A nanobody against a cupin domain-containing protein

The target was a cupin domain-containing protein from Sphaerobacter thermophilus: MTEFLLTPSGERRLQVIESHIEPGGGSGDGLYSLPADAEFVHVIAGRLDIEVEGNHYHLTAGDSLTFPARSPHCWRNPSADEVTHVIWVLAPSPW

The starting nanobody, numbered sequentially along its chain: DVQLQASGGGSVQAGGSLRLSCVASQNISNVQMLGWYRQVPGSQRERVALILFGSPHYAGSVEGRFTISRDNAKNSIYLQMNNLKPEDSAVYYCRAAAADPYWGQGTQVTVSS

A model of the two together, with the target as the first chain:
Amino acid sequence: MTEFLLTPSGERRLQVIESHIEPGGGSGDGLYSLPADAEFVHVIAGRLDIEVEGNHYHLTAGDSLTFPARSPHCWRNPSADEVTHVIWVLAPSPW
Amino acid sequence: DVQLQASGGGSVQAGGSLRLSCVASQNISNVQMLGWYRQVPGSQRERVALILFGSPHYAGSVEGRFTISRDNAKNSIYLQMNNLKPEDSAVYYCRAAAADPYWGQGTQVTVSS
């Protein structure tokens, strides 16, 4: 997986992340949380499966999801052979 | 509640090396955002190095000289600092970000020319 931090390191109001997720790649086996109010994901290409507080979402290109960043969540590219390309936004910035 | 204990700072000549350590009081293996920050008096705290989903990211001023790593078995985060310069002098803070962010107490690094 390749990630680019698209906002300046001093910007506190939001963080934008561009991710390229290899086939079968994901956030890992466990659930995680981030210290931010909102988390937004938009799928530019490919597919993304995401679980938030026990709810499962199956996103494809053009789809978006917004949820509380502090809620336990995880995600995975379910494709066997295609890279998933996504933009994440976190508000406020968790770092 | 996670507590972080930073250590490894000190005084060193320019060109030298230091290794900072940060030990967590609890398991941090599921924490996806770990980092080292630094601050000089009168300035904002700046991000130096970050592990995000296992991938390291560095400030341009330290890239190629610093290496961030983690050891989940020891609940520890490290920063290997090589080829140190006087402008690297600062208090260094480790951070673990979960639902709440946790900060270490800081460790002073002083690099003399």

Every structure and binding outcome you will meet here was computed, and none was measured in an assay.

We begin in the binder's CDR3 with Pro101Ile, where the proline rested against the target's Pro35. For this swap, predicted binding was higher than at the start. Isoleucine kept the same partner, and its branched hydrocarbon probably fitted the proline ring better. This design became the reference, the best so far, on which the next round was built.

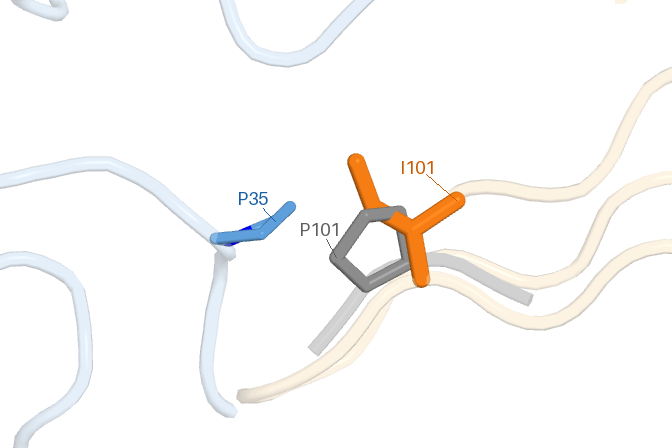
Pro101Ile beside the target's Pro35, with the old side chain gray, the new one orange and target residues blue. Each close-up shows one of several predicted models, with close polar atoms joined by dashes; the text follows the consensus of the predictions, so the two can differ.

Round two paired Gln32Leu and Met33Tyr in CDR1. The glutamine had hydrogen-bonded to the target's Ser27 backbone and touched its Tyr32, while the methionine lay against its Leu34, Pro94 and Trp95. Bearing these swaps, the binder was predicted to bind far less strongly, and both were dropped. Leucine could not make the hydrogen bond, and tyrosine kept only Trp95. Either loss might have mattered.

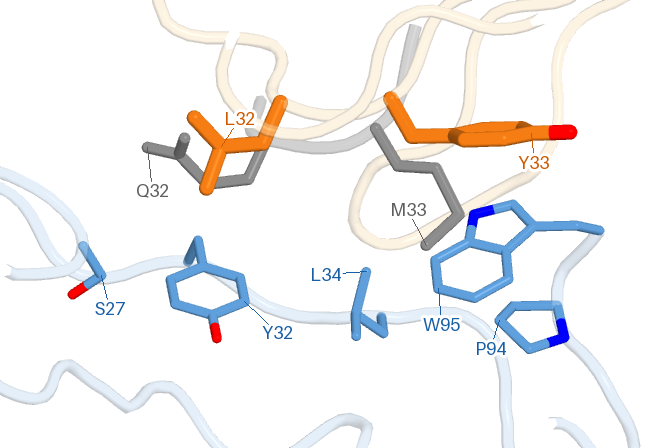
Gln32Leu and Met33Tyr with the target's Ser27, Tyr32, Leu34, Pro94 and Trp95.

Next came Ser55Gly in CDR2 and Arg95Pro in CDR3. The serine had grazed the target's Met1 and Glu3; the arginine had hydrogen-bonded to its Pro94 backbone and leaned on its Trp95. Computed affinity stood about level with the reference, which stayed. Proline made no lasting contact, and the binder's Gln32 lost its hydrogen bond, but the binder's Phe53 and Gly54 gained backbone bonds to Glu3, perhaps in compensation.

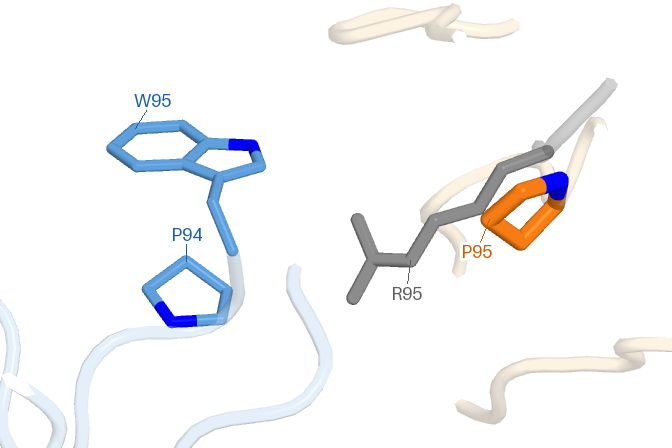
Arg95Pro with the target's Pro94 and Trp95.

Round four combined Val31Ile, at a CDR1 position with no steady contact, and Phe53Leu, where the CDR2 ring touched the target's Met1, Ser27, Tyr32 and Trp75. For this pair, modelled binding was far higher, giving us a new reference. Ile31 still had no steady partner, and Leu53 kept all but Met1. The binder's Ala99 settled against the target's Arg70, although several other contacts disappeared. Leucine may have suited the aromatic patch better, but the contacts do not explain so large a gain, and neither swap can claim it alone.

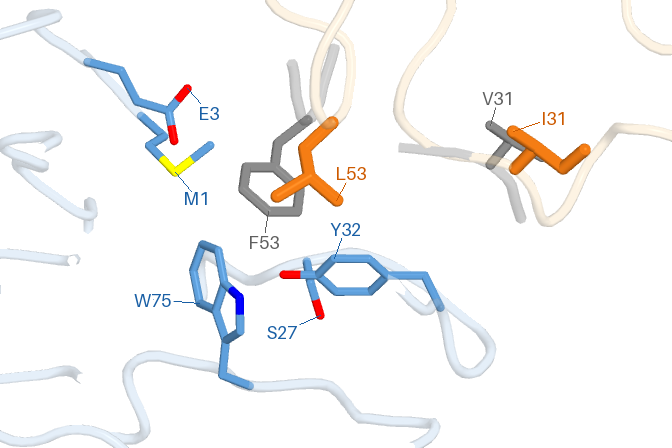
Val31Ile and Phe53Leu with the target's Met1, Glu3, Ser27, Tyr32 and Trp75.

Then came Arg95Ile and Ala98Val in CDR3. The arginine still bonded to the target's Pro94 backbone, and the alanine brushed its Ser33, Leu34 and Pro35. With these swaps, the binder was expected to bind far more weakly, so the reference held. Isoleucine made no steady contact, and valine added none. Since losing the arginine had been tolerated in round three, the missing bond is an incomplete explanation; branched side chains may have disturbed the loop.

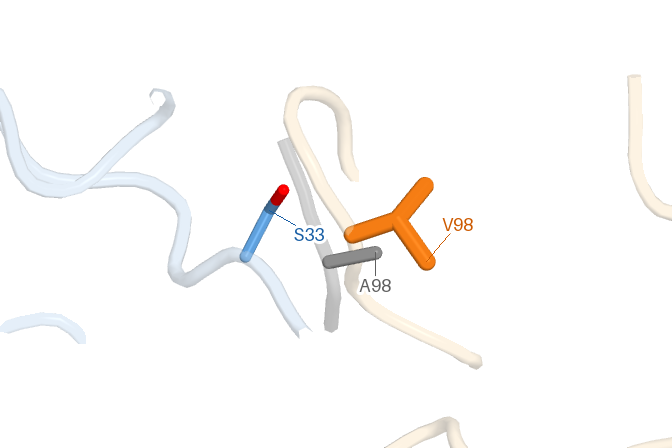
Ala98Val near the target's Ser33.

Round six tried Ile101Lys alone, replacing the side chain that met the target's Pro35. Predicted affinity fell far below the reference, and the swap was discarded. Notice that lysine touched more, reaching Pro94 as well. Placing a charge against two nonpolar rings probably cost more than that contact returned.

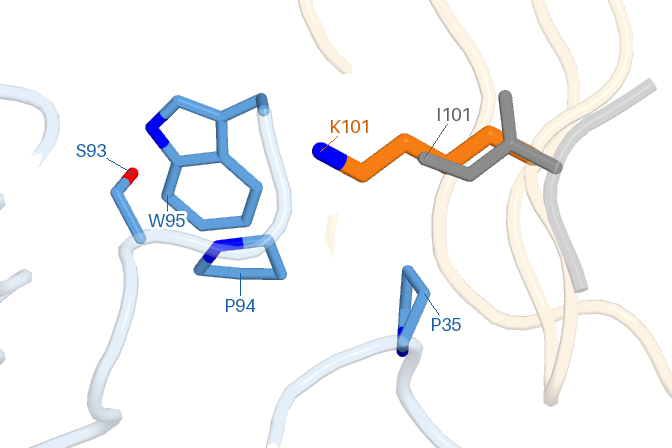
Ile101Lys with the target's Pro35, Ser93, Pro94 and Trp95.

Round seven brought Gln32Trp and Ala99Glu. The glutamine lay against the target's Tyr32, and the alanine both touched its Arg70 and bonded to it through the binder's backbone. For these swaps, computed binding was far lower, and neither was kept. Tryptophan added the target's Leu34, but the binder's Leu53 lost Tyr32. You might expect glutamate to pair with Arg70, yet it scarcely reached it, and the backbone bond vanished. Close approach may matter more here than opposite charge.

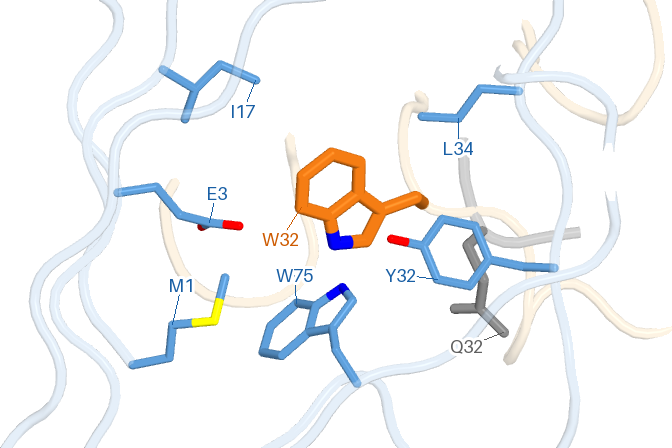
Gln32Trp with the target's Met1, Tyr32, Leu34 and Trp75.

Round eight joined Gln32Tyr with His57Trp in CDR2. The glutamine's partner was again the target's Tyr32, and the histidine sat against its Leu5 and Trp95. Carrying both, the binder was predicted to bind far less strongly, leaving the reference unchanged. The new tyrosine bonded to the target's Ser27 backbone, but the binder's Leu53 lost Ser27 and Tyr32, and its Trp57 and Arg47 both lacked contact with Trp95. The larger rings may have displaced useful neighbours.

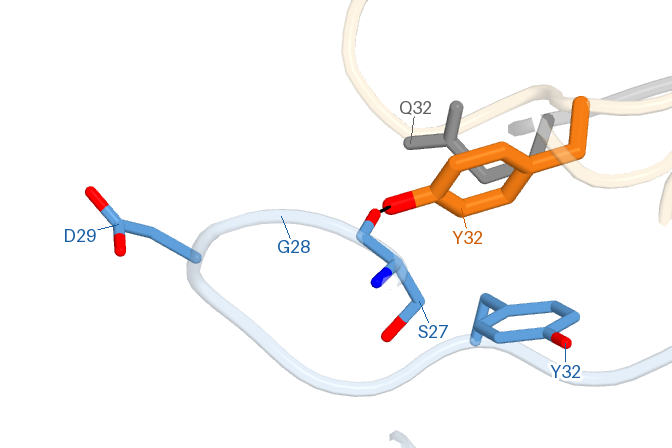
Gln32Tyr with the target's Ser27, Gly28, Asp29 and Tyr32.

Next was Ser55Asp, where the serine only skimmed the target's Met1 and Glu3. Modelled affinity stood roughly level with the reference, so serine stayed. Aspartate put a negative charge near Glu3, yet showed no clear penalty, perhaps because water screened this edge of the interface.

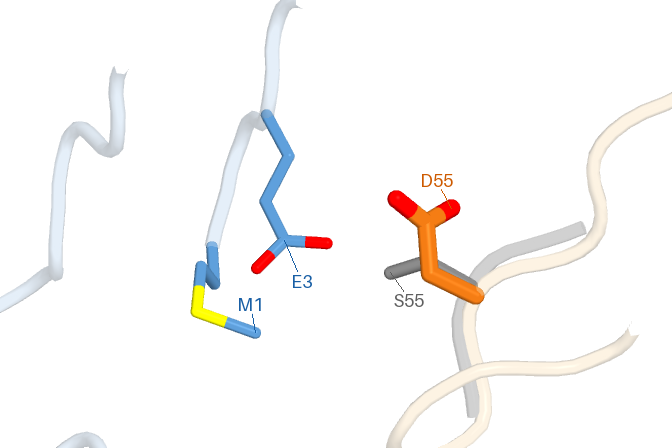
Ser55Asp with the target's Met1 and Glu3.

Round ten made Ala98Leu and Ala99Leu. The first alanine brushed the target's Ser33, Leu34 and Pro35, and the second held its Arg70. For this pair, predicted binding was far lower, and both alanines stayed. Neither leucine made more than glancing contact, and the backbone bond to Arg70 was lost again. This stretch of CDR3 probably needed small side chains to lie close.

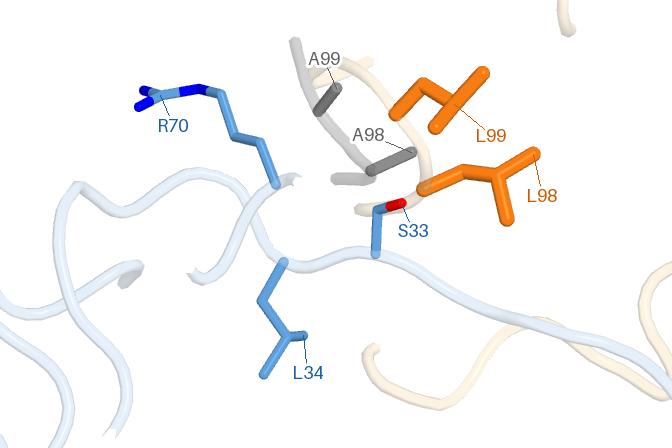
Ala98Leu and Ala99Leu with the target's Ser33, Leu34 and Arg70.

Round eleven returned to the serine near the target's Met1 and Glu3 with Ser55Glu. Bearing it, the binder was expected to bind about as strongly as the reference, which remained in place. Glutamate merely grazed the same two residues, so it probably had little to gain or lose.

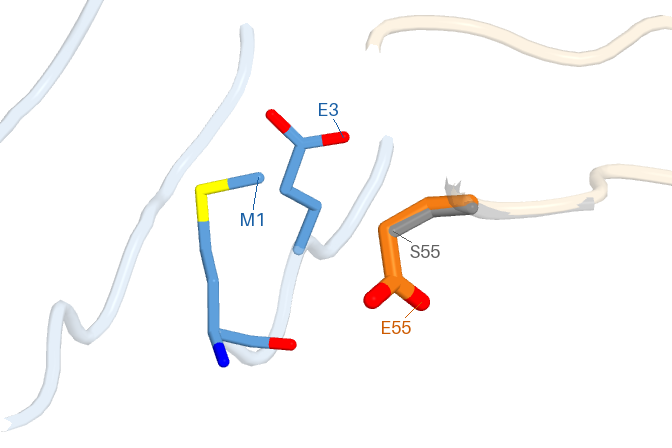
Ser55Glu with the target's Met1 and Glu3.

Then came Leu53Gly and Ile101Ala. The leucine had covered the target's Ser27, Tyr32 and Trp75, and the isoleucine its Pro35. Computed affinity stood below the reference, and the pair was set aside. Glycine had no steady partner and alanine hardly reached Pro35. Lost nonpolar packing was the likely cost, though we cannot divide it between the sites.

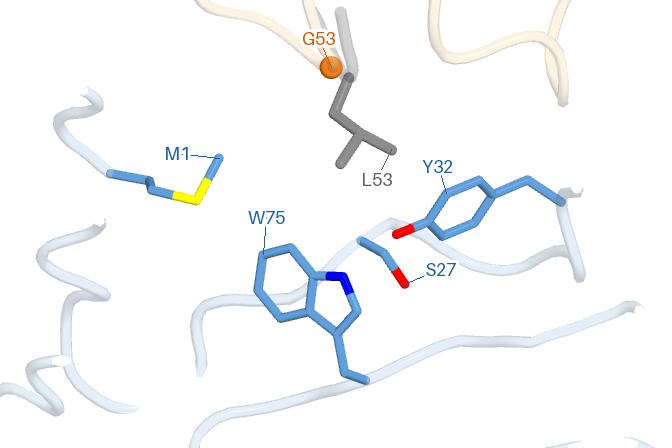
Leu53Gly with the target's Met1, Ser27, Tyr32 and Trp75.

Round thirteen made Asp100Glu, at a CDR3 position without a stable target contact. For this swap, predicted binding was essentially steady, and the reference stood. Glutamate found no partner either, so the same charge on a longer arm presumably changed little.

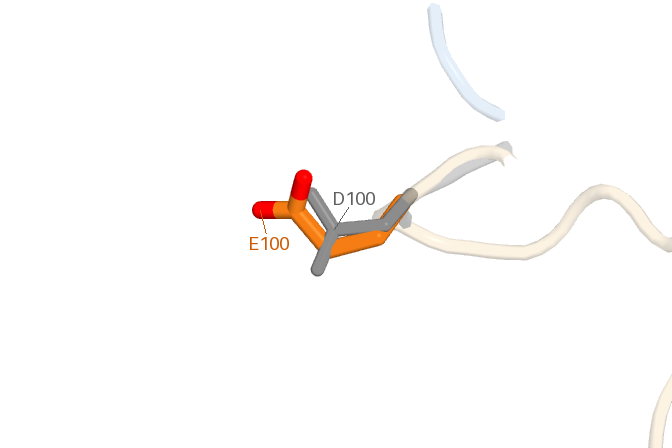
Asp100Glu, with no target residue close enough to be drawn.

Round fourteen paired Leu52Tyr and Ser55Arg in CDR2. The leucine only brushed the target's Glu3, Ile17, Leu34 and Trp95, and the serine its Met1 and Glu3. With both swaps, the binder was predicted to bind more strongly, and it became the reference. Tyrosine settled against Leu34 and Trp95, while arginine lay along Met1 and hydrogen-bonded to its backbone. Longer reach seems to have turned two loose contacts into firm ones, though their separate contributions are unknown.

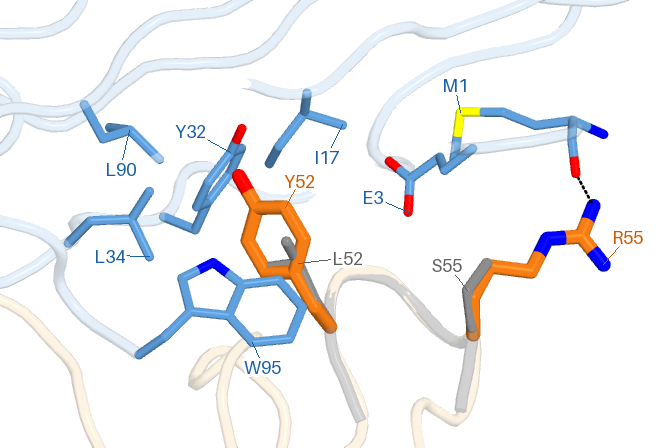
Leu52Tyr and Ser55Arg with the target's Met1, Glu3, Ile17, Leu34 and Trp95.

Next came Met33Glu and Ile101Met. The methionine had nestled against the target's Leu34, Pro94 and Trp95, and the isoleucine against its Pro35. Modelled affinity fell below the reference, and neither swap was retained. The binder adopted a different pose, with neither new residue in steady contact. A charge facing that nonpolar cluster may have prompted the move, but the swap at 101 could have contributed.

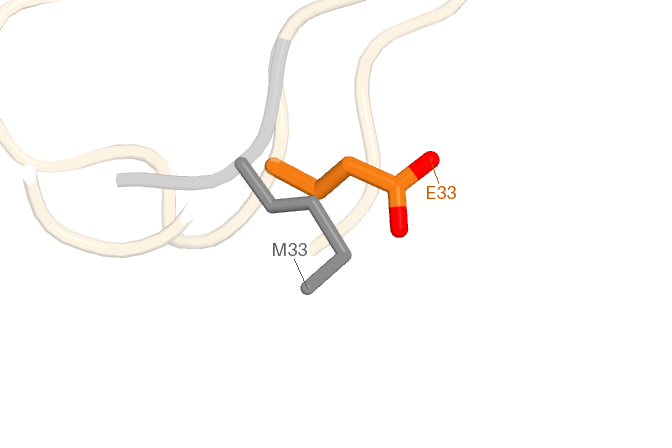
Met33Glu, with the old binder laid onto the new pose and no target residue close enough to be drawn.

Round sixteen made Tyr52Phe and Leu53Met. The tyrosine touched the target's Leu34 and Trp95, and the leucine its Ser27, Tyr32 and Trp75. For these swaps, predicted binding was lower, so the reference held. Both new residues kept those partners, and phenylalanine even added Glu3 and Ile17. The contacts do not explain this decline.

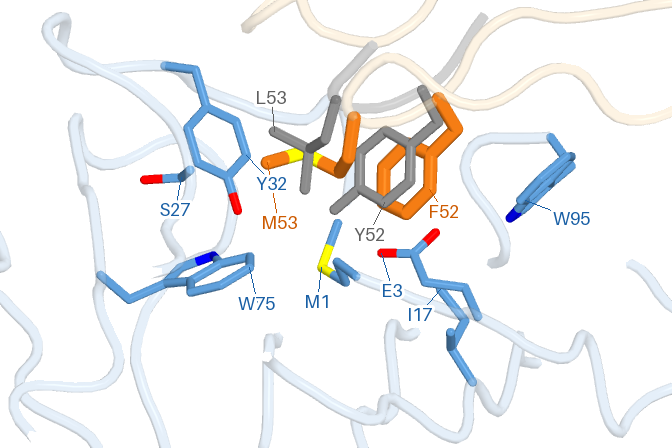
Tyr52Phe and Leu53Met with the target's Glu3, Ile17, Ser27, Tyr32, Trp75 and Trp95.

The best design overall came from round fourteen and carried Val31Ile, Leu52Tyr, Phe53Leu, Ser55Arg and Pro101Ile. It was predicted to bind far more strongly than the start, with a confidently modelled interface.

Its sequence was: DVQLQASGGGSVQAGGSLRLSCVASQNISNIQMLGWYRQVPGSQRERVALIYLGRPHYAGSVEGRFTISRDNAKNSIYLQMNNLKPEDSAVYYCRAAAADIYWGQGTQVTVSS

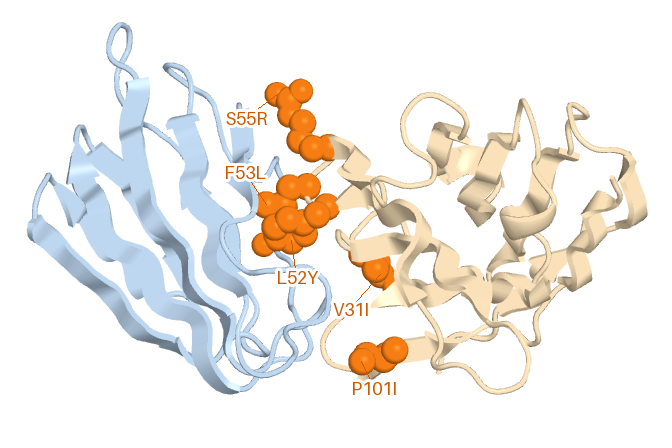
The whole final complex, with the target pale blue, the binder pale orange and side chains that differ from the start as orange spheres.

So what does this target want? The predictions favored snug, largely nonpolar cover for its Leu34, Pro94 and Trp95, supplied by the binder's Met33 and Tyr52, with Arg47, Leu50 and His57 also lining Trp95. They favored the binder's Leu53, introduced together with Ile31, against the target's Tyr32 and Trp75, and its Ile101 and Ala97 against Pro35. The binder's Arg55, Arg95 and Ala99 supplied hydrogen bonds to the target's Met1, Pro94 and Arg70, although position 55 tolerated several side chains.

They argued against lysine at binder position 101 and, less certainly because those swaps came in pairs, against replacing Gln32 or Met33, enlarging Ala98 or Ala99, or trimming positions 53 and 101. Touching more of the target was not, by itself, enough to improve predicted binding.